Researcher: A lone cysteine sits among phenylalanines on a helical face of the target, a putative bacterial pterin-4-alpha-carbinolamine dehydratase.

The target sequence: MKRLTKQDIDDQLKGLKGWEYKENYIFKNFIFQTFFEAFTLLCKAAFIAEKLDHHPDWSGVYNKVTLKLNTHDAGGVTQKDIDFAIEIEKSM

The starting minibinder: MSEEEMVERLRARGLSDDEIAEAMRLFDRHYERLGIKGPSELTPRVADVFIKLGTAYIEYLRANQ

Modelled complex:
Amino acid sequence: MKRLTKQDIDDQLKGLKGWEYKENYIFKNFIFQTFFEAFTLLCKAAFIAEKLDHHPDWSGVYNKVTLKLNTHDAGGVTQKDIDFAIEIEKSM
Amino acid sequence: MSEEEMVERLRARGLSDDEIAEAMRLFDRHYERLGIKGPSELTPRVADVFIKLGTAYIEYLRANQ
Repeated sequence: MKRLTKQDIDDQLKGLKGWEYKENYIFKNFIFQTFFEAFTLLCKAAFIAEKLDHHPDWSGVYNKVTLKLNTHDAGGVTQKDIDFAIEIEKSM
Repeated sequence: MSEEEMVERLRARGLSDDEIAEAMRLFDRHYERLGIKGPSELTPRVADVFIKLGTAYIEYLRANQ
């Protein structure tokens, strides 16, 4: 999988509200009303990771979740990372 | 993954029987919300996420007693 250029990333993030590109990853911070909702997002992310065979980093504190996506083998953001973000937004 | 294996993994993380029951109820609500029938539909990696999140949930409850 080939590393995307900044231009490619910026273009695709135009359709992905709240996703940002920083250095060599894209990320989004989610804030929910309850822990239950944050838990649900992380469960959905786990299923998407299995579906796409791409397992990004996540972190959370109670009702807040951060998803950070990159492709280690490529040293940056690839289409796998963009596709993951798209699937996350579709699941919501 | 079987319910029995989920219970065993939660016990291995130091949860009491009552805490395991609470975590399993949280999982049941999520299966329903996600449209799956139960833990048998979880791959090992997804089950690990449920176990980690369920443990974190219980630890949160302990801290806020």

How do they meet?

Modeller: The binder's second and third helices lie against that face, around target Cys43. All structures and binding effects here are computed predictions rather than experimental findings.

Researcher: What about phenylalanine in place of binder Val46, with valine in place of Leu53?

Modeller: Val46 rests against target Ala46, Phe47 and Glu50, and Leu53 against target Phe39 and Leu42. The variant ranks lower than the start and has no reliable pose. Crowding at 46 is possible, but neither substitution is isolated.

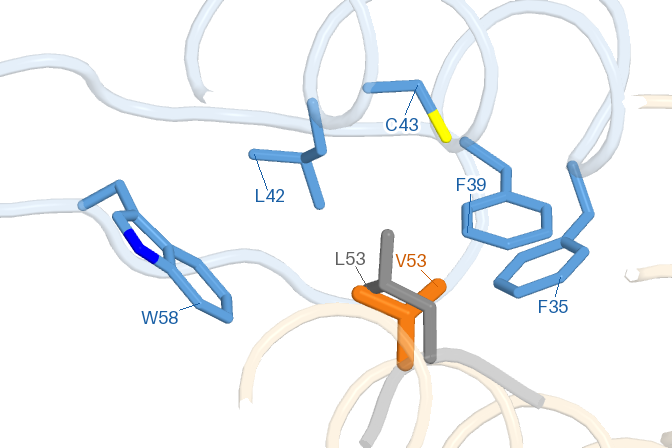
Valine (orange) in place of binder Leu53 (gray), with target residues including Phe39 and Leu42 in blue. Each close-up shows one of several predicted models, with close polar atoms joined by dashes; the text follows the consensus of the predictions, so the two can differ.

Researcher: Methionine in place of Leu26, with phenylalanine in place of Tyr60?

Modeller: Leu26 contacts target Phe36 and Phe39, while Tyr60 meets target Tyr62. The calculation disfavors the pair and offers no dependable contacts to explain why.

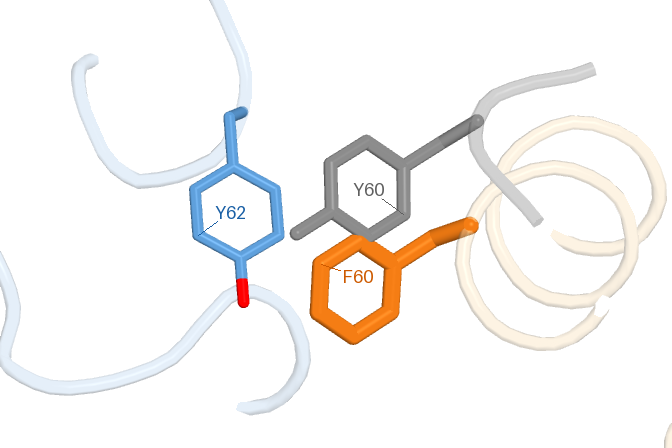
Phenylalanine in place of Tyr60, beside target Tyr62.

Researcher: Phenylalanine in place of Ile36?

Modeller: This binder loop residue grazes target Phe47. The variant underperforms in silico. Its placement is uncertain, though a ring may be too bulky here.

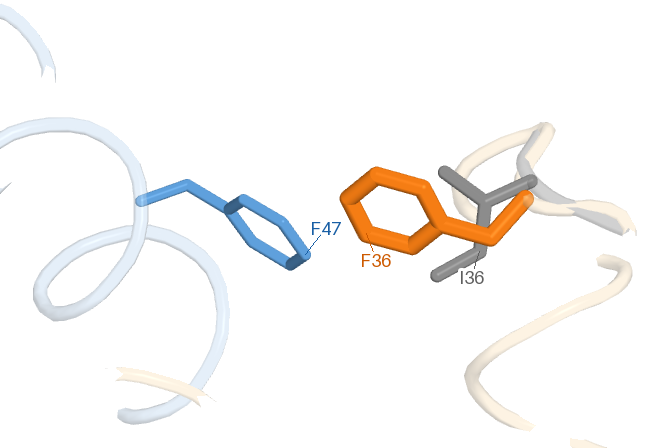
Phenylalanine in place of Ile36, overlaid on the earlier pose near target Phe47.

Researcher: Arginine in place of Thr43, with phenylalanine in place of Gly54?

Modeller: Thr43, in the loop, brushes target Glu50, and Gly54, in the third helix, brushes target Phe39. The pair is predicted to diminish binding. No clear pose emerges; perhaps glycine's spot cannot hold a ring.

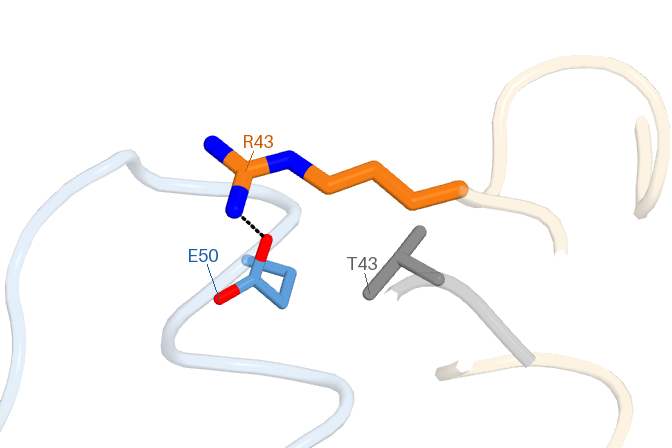
Arginine in place of Thr43, near target Glu50.

Researcher: Valine in place of His30, with arginine in place of Phe50?

Modeller: His30, on the second helix, hydrogen-bonds to target Thr40 and the Phe36 backbone and touches Phe39. Binder Phe50 covers target Cys43. This variant ranks lower, without a trustworthy pose. Burying arginine's charge in a nonpolar patch is a plausible cost.

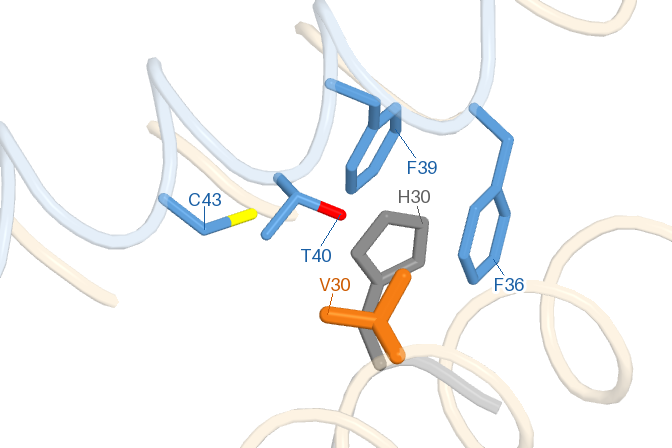
Valine in place of His30, overlaid on the earlier pose near target Phe36, Phe39, Thr40 and Cys43.

Researcher: Valine in place of binder Leu42, leucine in place of Tyr57 and arginine in place of Tyr60?

Modeller: The originals contact target Phe47, Phe35 and Tyr62, respectively. The combination is disfavored by the calculation. Its pose is unresolved, and disturbing several contacts with aromatic rings may be too much.

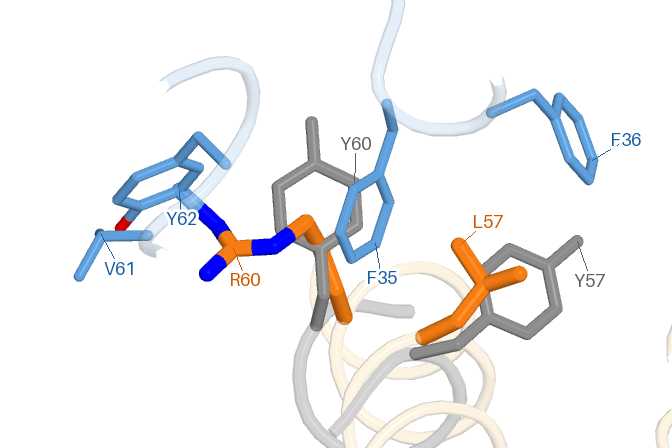
Arginine in place of Tyr60 and leucine in place of Tyr57, near target Phe35 and Tyr62.

Researcher: Tyrosine in place of Phe27, with histidine in place of Arg45?

Modeller: Phe27 leans on target Phe39, and Arg45 on target Glu50 and His55. The pair underperforms in silico and finds no convincing placement. Losing a positive charge beside Glu50 could contribute.

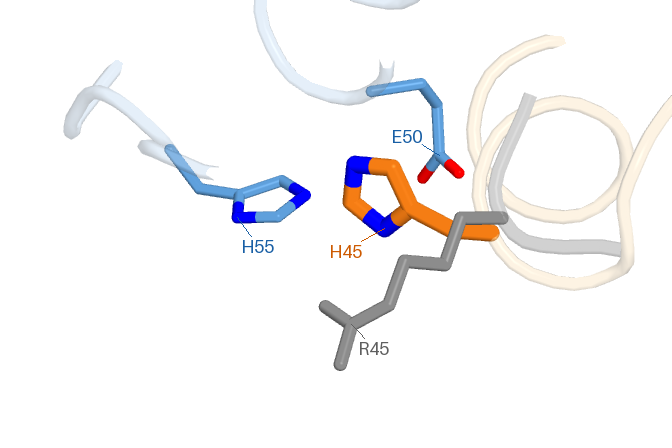
Histidine in place of Arg45, near target Glu50 and His55.

Researcher: And phenylalanine in place of Tyr60 alone?

Modeller: Tyr60 lies against target Tyr62, and removing just its hydroxyl is predicted to diminish binding. The pose is uncertain, but this position may prefer some polarity.

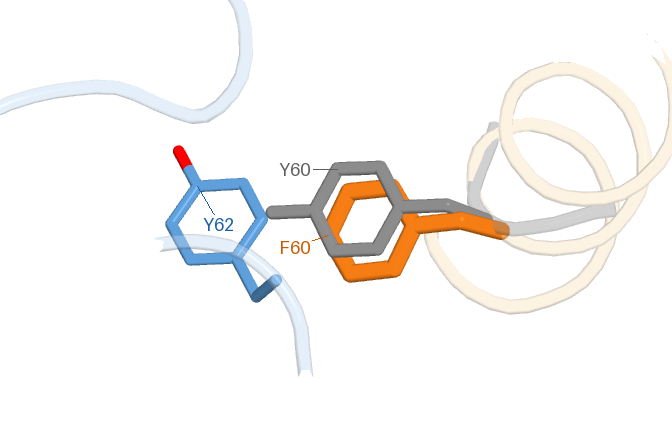
Phenylalanine in place of Tyr60, overlaid on the earlier pose beside target Tyr62.

Researcher: Histidine in place of Tyr60?

Modeller: This changes the same neighbor of target Tyr62. It ranks higher and replaces the start as the running best. His60 keeps the contact, suggesting that a compact, polar ring suits this spot.

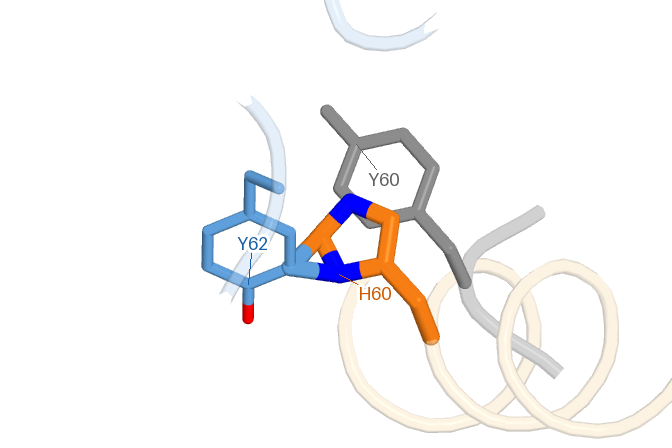
Histidine in place of Tyr60, beside target Tyr62.

Researcher: Valine in place of Ile36?

Modeller: Ile36 only skims target Phe47. The ranking is essentially unchanged, so isoleucine stays. Valine settles against Phe47, apparently without adding much.

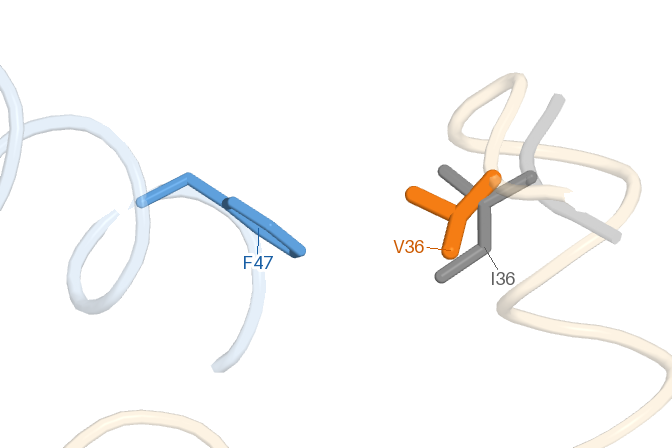
Valine in place of Ile36, near target Phe47.

Researcher: Asparagine in place of Val46, with glycine in place of Leu53?

Modeller: Val46 touches target Ala46, Phe47 and Glu50, and Leu53 touches target Phe39 and Leu42. The calculation favors the pair, and both carry forward. Asn46 retains only Ala46, and Gly53 scarcely reaches target Phe35 and Phe39. However, binder Leu34 gains target Cys43, and binder Val49 gains target Leu42. Removing bulk may let the helices settle differently, though neither substitution can take sole credit.

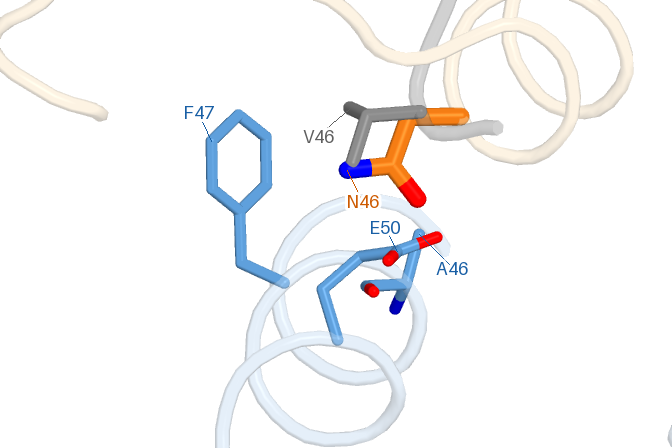
Asparagine in place of Val46, near target Ala46, Phe47 and Glu50.

Researcher: Isoleucine in place of Gly53, with tryptophan in place of Tyr57?

Modeller: Gly53 grazes target Phe35 and Phe39, and Tyr57 rests on Phe35. The variant ranks far lower, with no reliable pose. Enlarging two residues a helical turn apart may overcrowd this stretch.

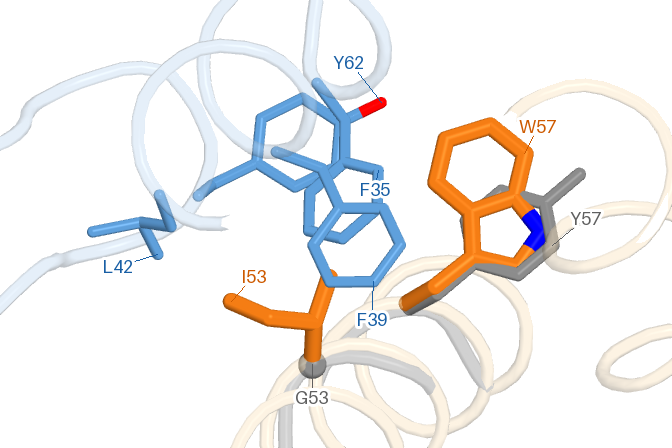
Isoleucine in place of Gly53 and tryptophan in place of Tyr57, overlaid on the earlier pose near target Phe35 and Phe39.

Researcher: Isoleucine in place of Asn46?

Modeller: Asn46 contacts only target Ala46. This substitution is predicted to boost binding greatly and joins the running best. Ile46 spans target Ala46, Phe47 and Glu50, although binder Leu34 loses Cys43. A branched hydrocarbon probably fits against the methyl group, the ring and glutamate's carbon stem better than an amide, which is costly to pull out of water.

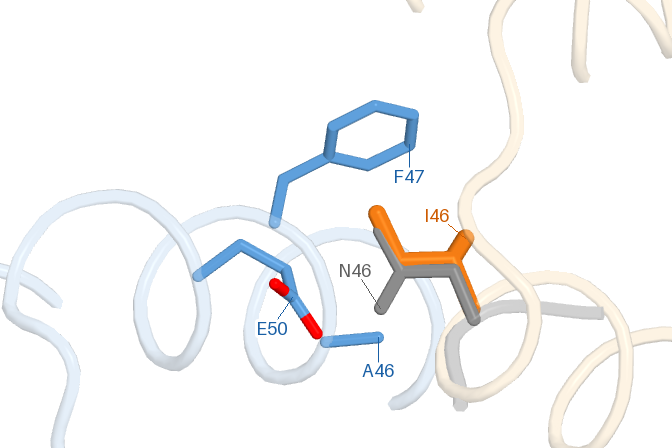
Isoleucine in place of Asn46, near target Ala46, Phe47 and Glu50.

Researcher: Arginine in place of Glu41?

Modeller: Glu41, in the binder's loop, has only glancing contact with target Phe47. The charge reversal underperforms in silico. Arginine's contact is just as faint, while binder Leu42 loses its packing against Phe47, perhaps because the loop shifts.

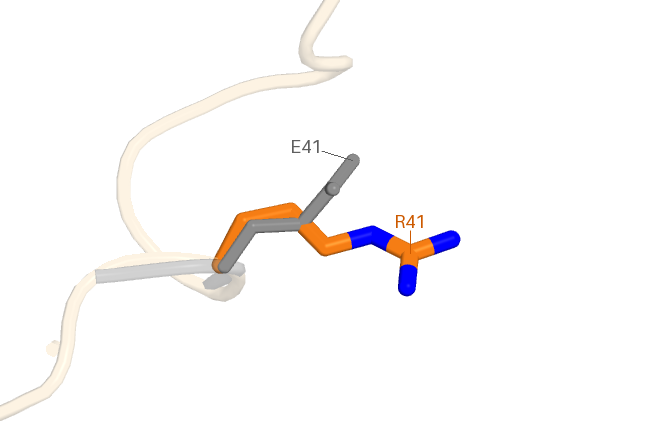
Arginine in place of Glu41, with no target residue near enough to draw.

Researcher: Valine in place of both His30 and Ile36, with phenylalanine in place of binder Leu42?

Modeller: His30 still hydrogen-bonds to target Phe36 and Thr40, and the other two now both lie against target Phe47. The variant ranks about level, so the running best stands. Val30 gives up the hydrogen bonds and contacts target Phe36, Phe39 and Cys43, while both loop replacements keep Phe47. Gains and losses may cancel.

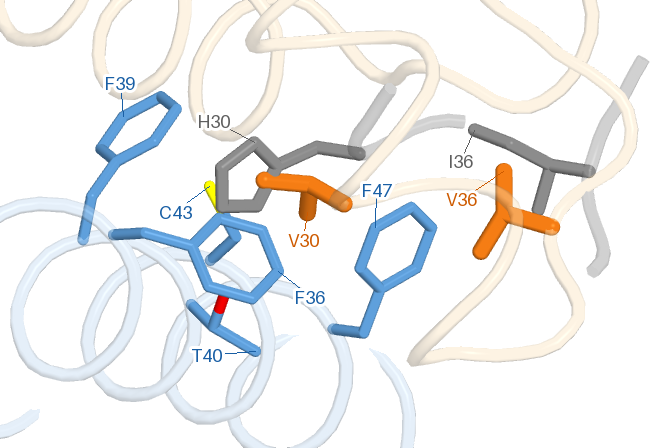
Valine in place of His30 and Ile36, near target Phe36, Phe39, Cys43 and Phe47.

Researcher: Threonine in place of Ser2?

Modeller: Binder Ser2 makes no lasting contact with the target. The calculation is largely indifferent, and serine stays. Threonine makes none either, which probably explains the result.

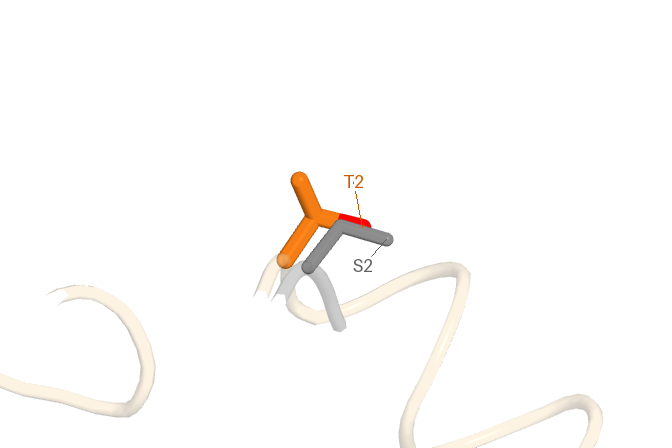
Threonine in place of Ser2, with no target residue near enough to draw.

Researcher: Isoleucine in place of Val7, valine in place of His30 and isoleucine in place of Leu34?

Modeller: Val7, on the first helix, has no consistent target contact. His30 hydrogen-bonds to target Phe36 and Thr40, and Leu34 touches target Lys44. The variant outperforms the running best in silico, and all three are kept. Ile7 stays off the interface, Val30 meets target Phe36, Phe39 and Cys43, and Ile34 meets target Cys43 and Lys44. Binder Val49 loses target Trp58. Nonpolar cover around the cysteine may help, but Val30 also appears in a lower-ranked variant and a level one, so the credit belongs to the combination.

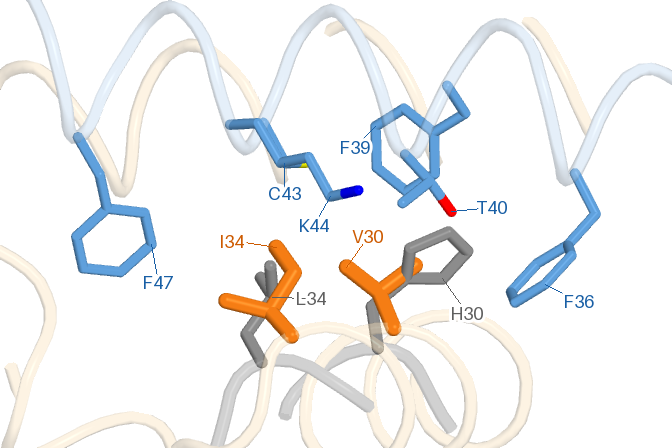
Valine in place of His30 and isoleucine in place of Leu34, near target Phe36, Phe39, Cys43 and Lys44.

Researcher: Which design is best overall?

Modeller: That last variant, which ranks far higher than the start. It carries Ile7, Val30, Ile34, Ile46, Gly53 and His60, and its interface is confidently predicted.

Its sequence: MSEEEMIERLRARGLSDDEIAEAMRLFDRVYERIGIKGPSELTPRIADVFIKGGTAYIEHLRANQ

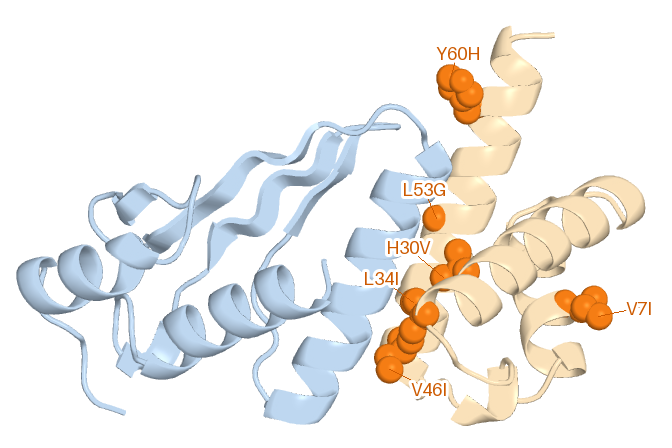
The final complex, with the target pale blue, the binder pale orange and side chains that differ from the start as orange spheres.

Researcher: So what does this target want from a binder?

Modeller: The predictions favor branched, nonpolar side chains along its helix. The clearest case is binder Ile46, against target Ala46, Phe47 and Glu50. Binder Val30, Ile34, Val49 and Phe50 surround target Cys43, while binder Leu26, Phe27 and Tyr57 cover the patch formed by target Phe35 and Phe39. From the loop, binder Ile36 and Leu42 meet Phe47.

Polar residues complete the modelled interface: binder Arg45 forms a salt bridge and Thr43 a hydrogen bond with target Glu50, and a small polar ring at binder position 60 is favored beside target Tyr62.

The predictions disfavor phenylalanine at binder positions 36 and 60, and arginine at 41. Less certainly, since those substitutions come in groups, they argue against a ring at 46, a charge at 50 and added bulk at 53, 54 or 57.